The target is crystal protein ET79 from Burkholderia.

Target sequence: MAARSVIAKFTNNTKFVLTLDKSSVQLEIGQWVTSPPDQILPGDVGQWESESDSYDTGTQGNLRYQFFDQSTSNVYVNWMDPFSAESHYSIECDAGGFKVGHDGSNDRNATVDYYINEA

Starting minibinder sequence: SLEEIFEELVSIYYAIFRMIHANSKAHGGAGDTPLDKKLNKKKKIVVKMYIIVQHMIGKQKAEEEEAQQ

Predicted starting complex, target first:
């Protein structure tokens, strides 16, 4: 088992298809266990996982999903599980009418639940 | 403290991250402008810096635990 890992579960509680912007995907630290899905359909949960690639590193990445609601809207997802410091997770949406959030732990092997809901 | 330094570096990382995405949105989402490239270089430097700081935190904690034994 890797020294650090993050399982991200992104629940799409909207009527829109979330499409991964493949060019946005960055794994700053670590390696993929499971790559992010190309799409997350309405009502579905997308899942990915990254892990540390050595005993003294953490794992960190970011990506965006896009959807179309009169114009292209973006959802930016970040995860950071450092080797010896506090974990940081974030999710932001650049469109009005949506609420985003996350729930995760400061554990070595974390599961982080992200969501987007219609406000 | 080292933890405070780490948190400031994380804050800088997120600020740069938001600048990149704001600029990318303004230019159709391609992420390939000269400003995007410059900001990405700065972001990578910040990542390198806080990796060093979190290793220092880890070393400090290990030394503290060893001293208690």
């Amino acid at each position: 088992m890797a020294a650090r890992s993050v399982i991200a579960k992104f629940t799409n509680n909207t009527k829109f298809v979330l499409t991964l912007d493949k060019s946005s995907v960055q794994l700053e630290i670590g390696q993929w266990v499971t790559s992010p899905p190309d799409q997350i359909l309405p009502g579905d949960v997308g899942q990915w996982e990254s892990e540390s690639d050595s005993y003294d590193t953490g794992t960190q990445g970011n990506l965006r999903y896009q959807f179309f609601d009169q114009s292209t809207s973006n959802v930016y997802v970040n995860w950071m599980d450092p080797f010896s410091a506090e974990s940081h997770y974030s999710i932001e949406c650049d469109a009005g009418g949506f609420k985003v959030g996350h729930d995760g732990s400061n554990d070595r092997n974390a599961t982080v639940d992200y969501y987007i809901n219609e406000a | 403290s080292l933890e405070e330094i780490f948190e400031e570096l994380v804050s800088i990382y997120y600020a740069i991250f938001r600048m990149i995405h704001a600029n990318s949105k303004a230019h159709g989402g391609a992420g390939d402008t000269p400003l995007d490239k410059k900001l990405n270089k700065k972001k990578k430097i910040v990542v390198k810096m806080y990796i060093i700081v979190q290793h220092m935190i880890g070393k400090q904690k290990a030394e503290e635990e060893e001293a208690q034994q």

All structures and effects on binding described here are computed, and none has been measured.

## Step 1: S24Q

What happens when S24, in the binder's first helix, becomes glutamine?

S24Q is predicted to weaken binding. The serine only grazes the target's R64, and the glutamine variant cannot be placed with confidence, so the contacts do not explain the loss. The starting sequence remains the best design so far.

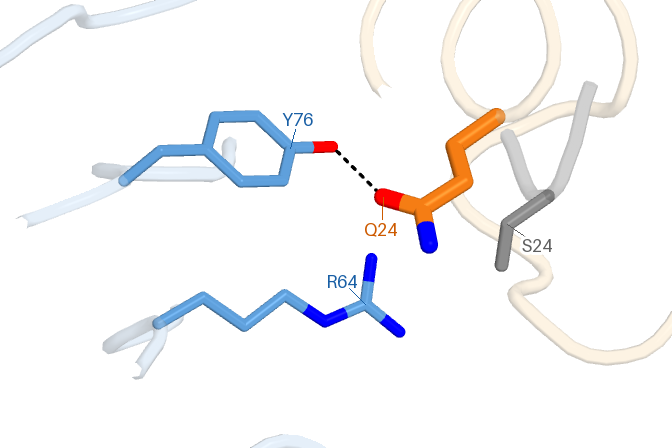
S24Q, with the old side chain in gray, the new one in orange, and target residues R64 and Y76 in blue. Dashes in these pictures mark polar contacts in a single prediction; the discussion ignores those that don't recur across predictions.

## Step 2: G29N

How does the binder respond to G29N, in the loop between its helices?

The modelled interface improves. The glycine hydrogen-bonds to the target's R64 through the backbone. Asparagine keeps that bond and adds one to the target's N74, so its amide probably helps anchor the loop on this polar strand surface. G29N is carried forward.

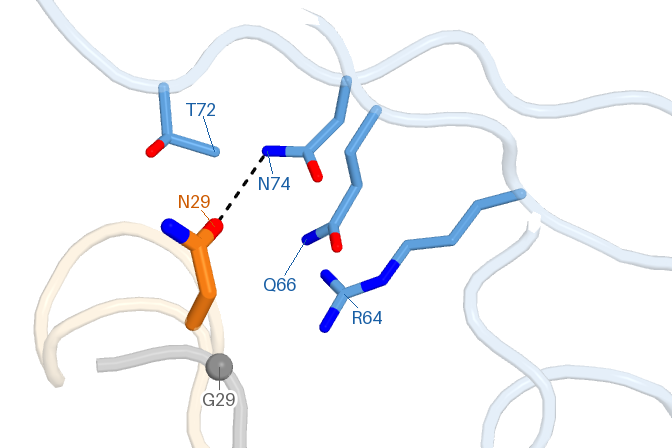
G29N with target residues R64, Q66, T72 and N74.

## Step 3: Q54D

What does Q54D, a shorter and negatively charged side chain in the second helix, do?

It brings a large predicted gain. Glutamine rests against the target's F83 and hydrogen-bonds to its backbone. Aspartate nestles against the target's P82, F83 and S84 and bonds to the backbone of F83, S84 and A85. The binder's G58 also gains a backbone hydrogen bond to target S84.

A carboxylate is well suited to accepting hydrogen bonds from consecutive backbone NH groups, which is likely why it fits this loop. Q54D joins the best design so far.

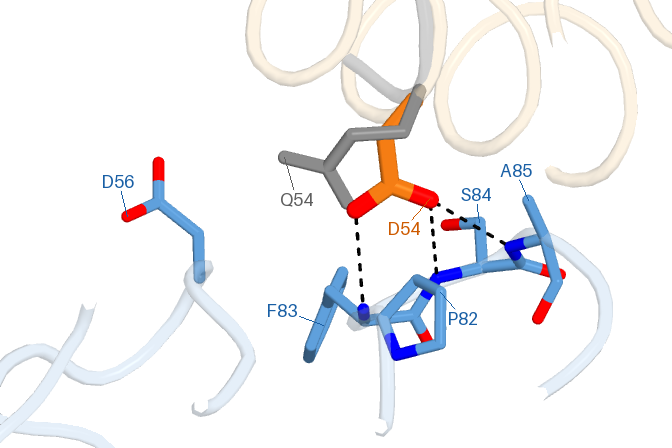
Q54D with target residues D56, P82, F83, S84 and A85.

## Step 4: S24A

What follows from S24A, which removes a hydroxyl from the first helix?

Predicted binding stays about the same. In the best design so far, the serine hydrogen-bonds to the target's R64, whereas alanine hardly reaches it. That bond therefore seems to contribute little. Serine stays.

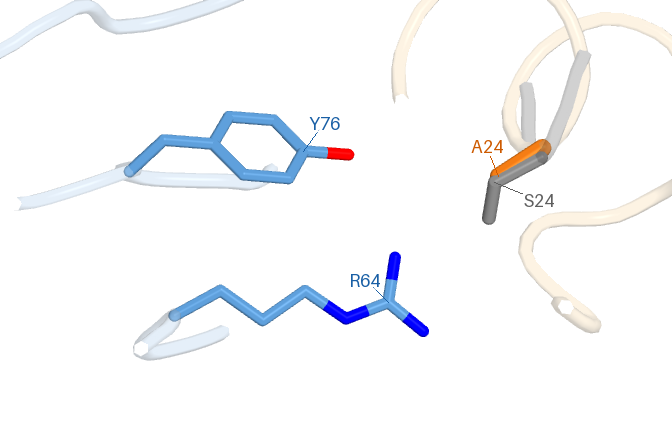
S24A with target residues R64 and Y76.

## Step 5: Y14F

How does the design fare with Y14F, midway along the first helix?

No real change in affinity is expected. Tyrosine lies against the target's N78 and S90, while phenylalanine keeps only the N78 contact. The hydroxyl appears dispensable, but removing it offers no advantage, and Y14 is retained.

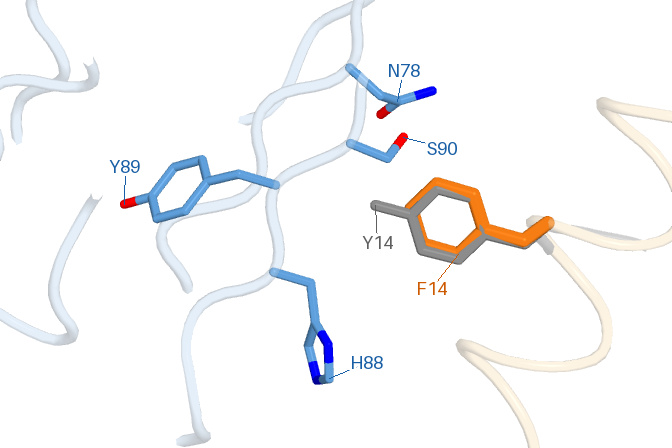
Y14F with target residues N78, H88, Y89 and S90.

## Step 6: V10A

What is the effect of shortening a first-helix side chain with V10A?

The modelled interface is about as good as before. Valine touches the target's M80 and H88, and alanine only M80. Nearby, the binder's Y13 gains contact with target E28 and Q60, including a hydrogen bond to E28, while the binder's Y14 loses target S90. These shifts may offset each other. Valine is kept.

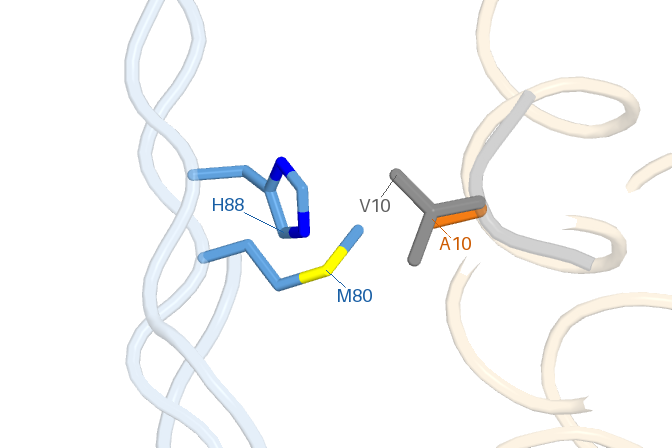
V10A with target residues M80 and H88.

## Step 7: D54G

What does D54G do in the second helix?

The binder is predicted to bind far more weakly. Glycine only brushes the target's F83 and S84, and the aspartate's hydrogen bonds to the loop backbone vanish, as does the bond from binder G58 to target S84. A new contact between binder Y13 and target N78 does not compensate.

The missing carboxylate is the likely cause, and glycine may also loosen the helix. D54 stays.

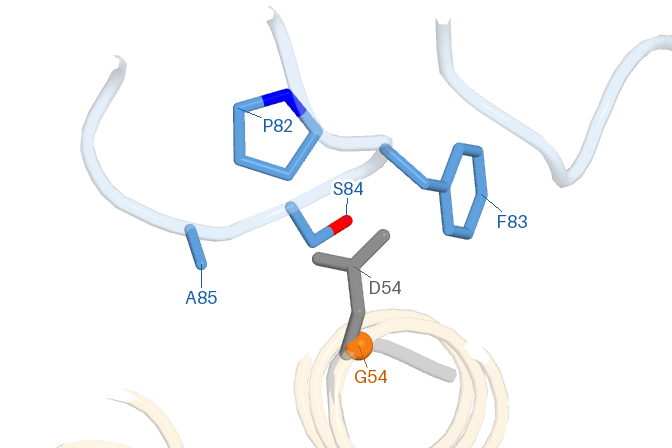
D54G with target residues P82, F83, S84 and A85.

## Step 8: K44R

What comes of K44R, an exchange of positive side chains in the second helix?

Predicted affinity is essentially unchanged. Lysine forms a salt bridge with the target's E28, which arginine scarcely contacts. Conserving a charge need not conserve its pairing, though this pairing seems to matter little. Lysine remains.

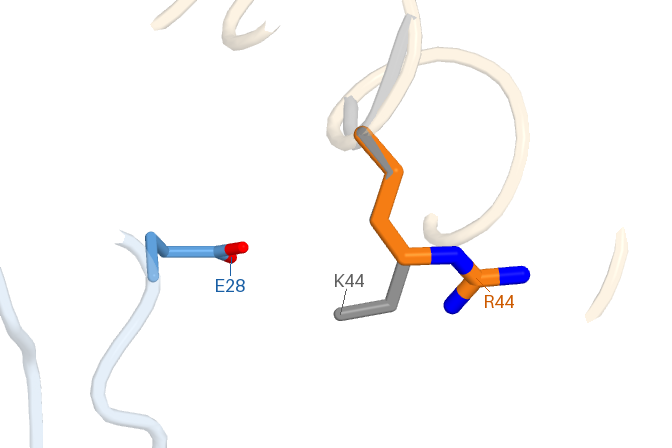
K44R with target residue E28.

## Step 9: E4K

How does reversing a charge early in the first helix, with E4K, affect the design?

It makes no appreciable difference to predicted binding. Neither glutamate nor lysine holds a lasting contact with the target, so the charge presumably lies too far from the interface to count. The mutation is set aside.

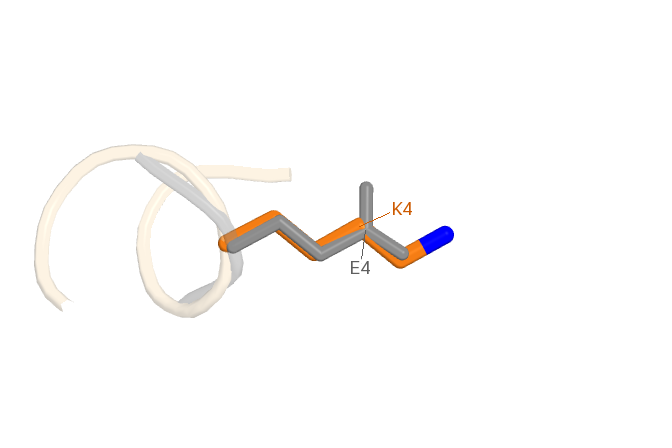
E4K, with no target residue close enough to be drawn.

## Step 10: G31T

What happens with G31T, in the binder's connecting loop?

This mutation is expected to enhance affinity. Glycine has no stable partner, whereas threonine hydrogen-bonds to the target's S23. Elsewhere, binder Y13 gains contact with target M80, and binder F17 loses target Y76. The new bond may supply another tether, and the branched side chain may also stiffen the loop. G31T is carried forward.

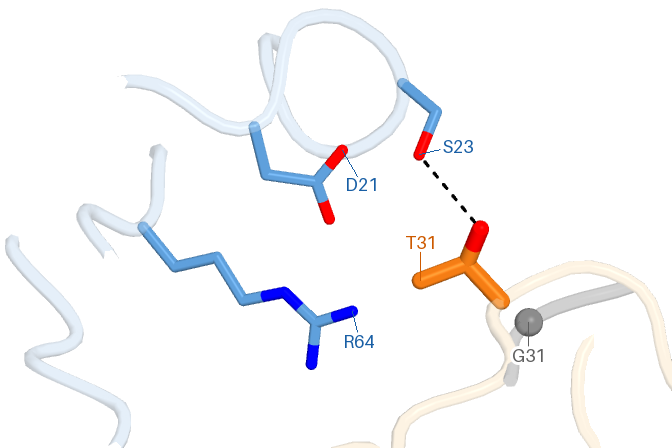
G31T with target residues D21, S23 and R64.

## Step 11: H55K

What does a lysine introduced into the second helix by H55K change?

Computed binding holds level. Histidine hydrogen-bonds to the backbone of the target's D56, and lysine instead makes a salt bridge with that residue. One polar interaction apparently replaces another of similar worth, and histidine is kept.

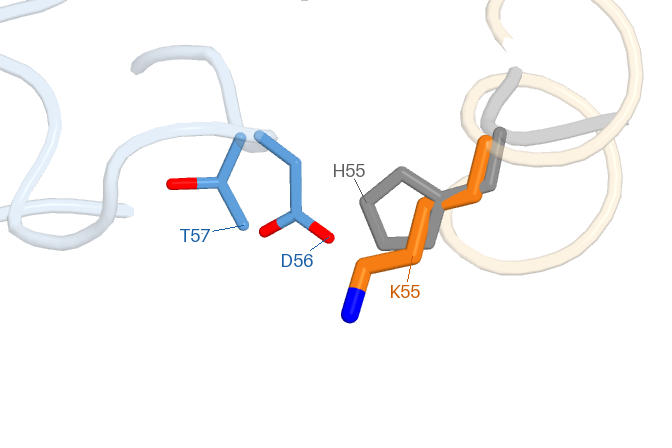
H55K with target residues D56 and T57.

## Step 12: Y14F, K43H and H55E

How does Y14F in the first helix combine with K43H and H55E in the second?

The variant is predicted to bind about as tightly as the best design so far. Phenylalanine sits against the target's N78 and S90, as tyrosine does, and also reaches H88. K43H gives up a hydrogen bond to target Q26 and a salt bridge with E28, and H55E gives up the bond to target D56. Neither new residue finds a steady partner.

The binder's T31 and N40 also lose their hydrogen bonds to the target, while its H21 and K44 gain bonds to target E92 and Q26, respectively. The polar contacts seem able to rearrange, although individual effects could be cancelling. None of these mutations is adopted.

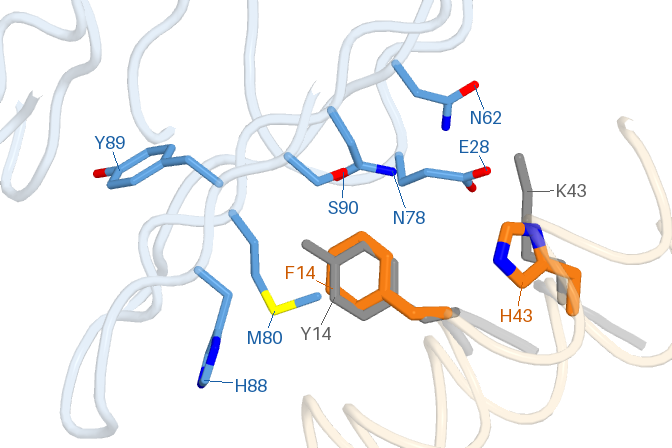
Y14F and K43H with target residues including E28, N78, H88 and S90.

## Step 13: N40Q

What results from lengthening an amide side chain in the second helix with N40Q?

There is neither a predicted gain nor a loss. Both residues hydrogen-bond to the target's Q26, suggesting that the site accommodates either length. Asparagine stays.

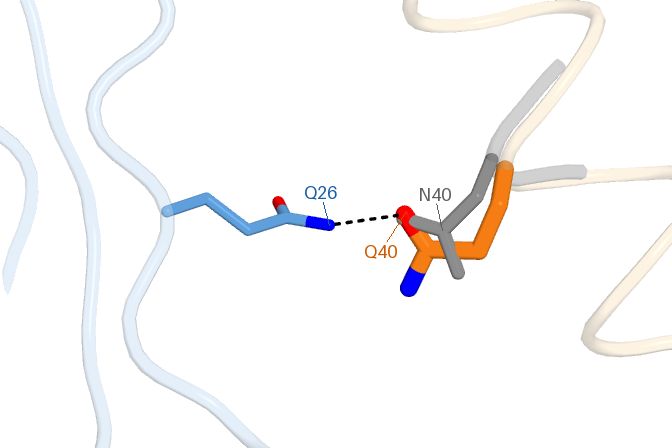
N40Q with target residue Q26.

## Step 14: F17N, S24G and G58I

What happens when F17N and S24G in the first helix accompany G58I in the second?

The modelled interface deteriorates. The binder's F17 lies across the target's N62 and N78, which asparagine only skims. S24G removes the hydrogen bond to target R64, and G58I trades a backbone bond to target S84 for contact with F83. The binder's Y13 also shifts its contacts from target N78 and M80 toward E28.

Losing the ring's broad surface is a plausible cause, but so are a glycine within a helix and added bulk beside the target's loop. The step cannot separate them, and all are discarded.

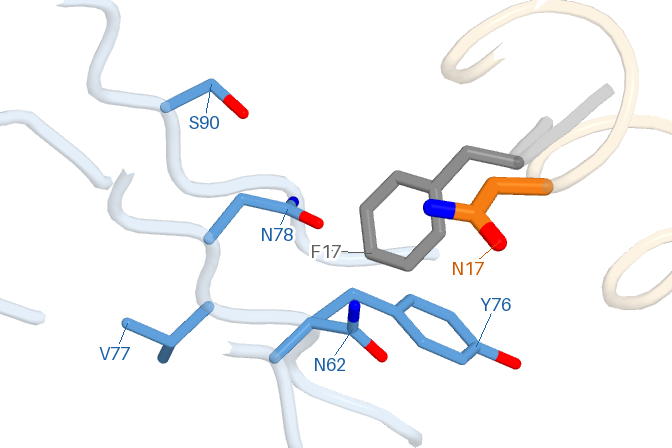
F17N with target residues N62, Y76, V77, N78 and S90.

## Step 15: S24Q

How does S24Q fare now that the binder carries G29N, G31T and Q54D?

Expected affinity is about the same. Serine hydrogen-bonds to the target's R64, and glutamine bonds to both R64 and Y76 with no evident benefit. The contrast with step 1 suggests that this mutation's effect depends on the surrounding design. It is not carried forward from this step.

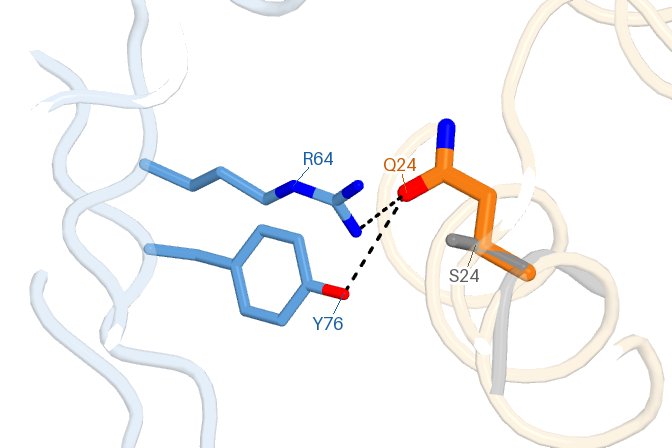
S24Q with target residues R64 and Y76.

## Step 16: Y14D

What does Y14D, replacing a first-helix ring with a small acid, do?

Predicted binding hardly moves. Tyrosine's contacts with the target's N78 and S90 disappear, and aspartate makes no lasting ones. Binder Y13 exchanges its links to target N78 and M80 for a hydrogen bond to E28. At target E92, binder R18 loses packing while binder H21 gains a hydrogen bond. Neighbours may be compensating, and the ring does not appear essential. Tyrosine is retained.

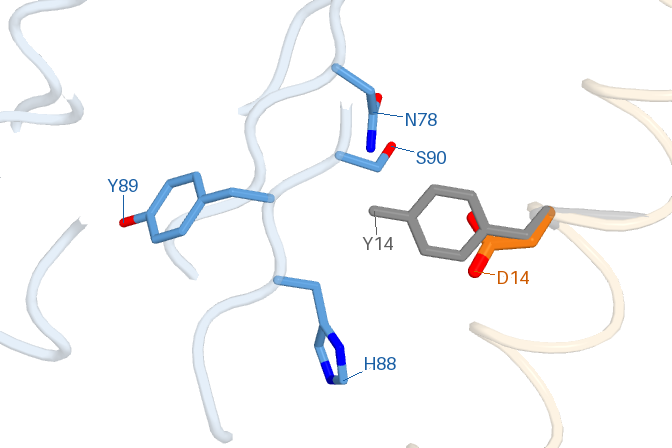
Y14D with target residues N78, H88, Y89 and S90.

## Step 17: F6Y, S24Q and Y50M

What comes of combining F6Y and S24Q in the first helix with Y50M in the second?

The design is predicted to bind more tightly. The direct contacts change little: binder position 6 still meets the target's P82 and A85, and position 24 still bonds to R64. Methionine keeps the contact with target M80 but lacks tyrosine's hydrogen bond to Q60.

Around them, binder Y13 trades a hydrogen bond to target Q60 for one to E28, binder Y14 gains one to target N78, and binder E7 no longer sits near the like-charged target E86. These adjustments may underlie the gain. S24Q alone is neutral in step 15, but no single mutation can be credited here. All three are carried forward.

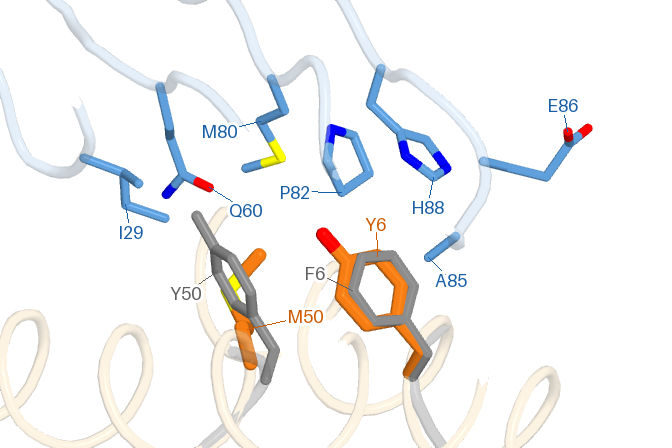
F6Y and Y50M with target residues including Q60, M80, P82, A85 and E86.

## Step 18: E7D, Y14R and D54F

How does the design respond to E7D and Y14R in the first helix, together with D54F in the second?

The combination is expected to reduce affinity sharply. E7D loses the hydrogen bond to the target's H88. Y14R replaces contacts with target N78, M80 and S90 by a bond to the Y89 backbone. D54F touches target P82 and A85 but cannot make the aspartate's hydrogen bonds, and binder G58 again loses its bond to target S84.

The resemblance to step 7 makes D54F the leading suspect, although the other mutations may contribute. None is kept.

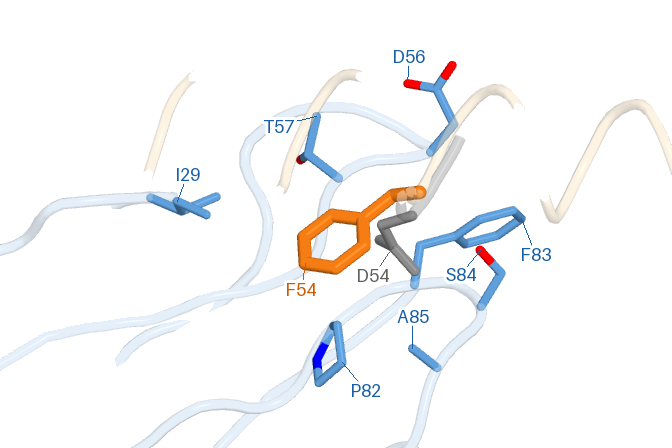
D54F with target residues including P82, F83, S84 and A85.

## The resulting design

The best design overall comes from step 17 and carries F6Y, S24Q, G29N, G31T, Y50M and Q54D. It is predicted to bind far more tightly than the start, and its interface is modelled with confidence.

Final sequence: SLEEIYEELVSIYYAIFRMIHANQKAHGNATDTPLDKKLNKKKKIVVKMMIIVDHMIGKQKAEEEEAQQ

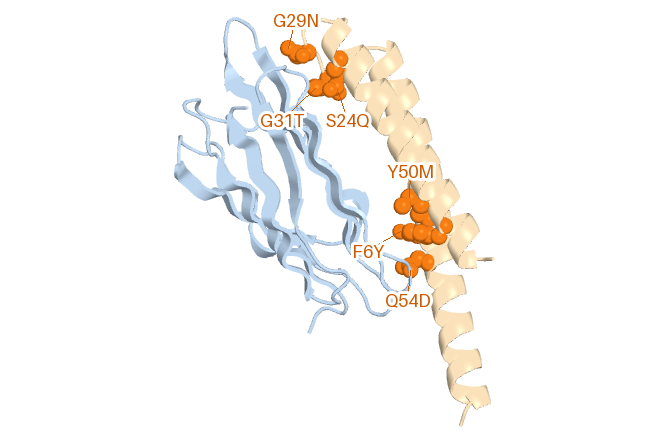
The final complex, with the target in pale blue, the binder in pale orange and side chains that differ from the start as orange spheres.

## What this target wants

Above all, the predictions favor aspartate at binder position 54, where it bonds to the target's backbone from F83 to A85. In the binder's loop, they favor small polar side chains over glycine: asparagine at 29 for target N74, and threonine at 31 for target S23.

The preferred packing places binder Y6 against target P82 and A85, gathers binder V10, Y13, Y14 and M50 around target M80, and lays binder F17 across target N62 and N78. Support for Y6 and M50 comes only from a combined change, and positions 10 and 14 tolerate smaller residues. Substitutions at binder positions 4, 40, 44 and 55 leave predicted affinity about level, even when a salt bridge is made or broken.

The predictions argue most strongly against losing the carboxylate at 54. More tentatively, since the changes occur together, they disfavor removing the ring at 17 while placing glycine at 24 and a bulky side chain at 58.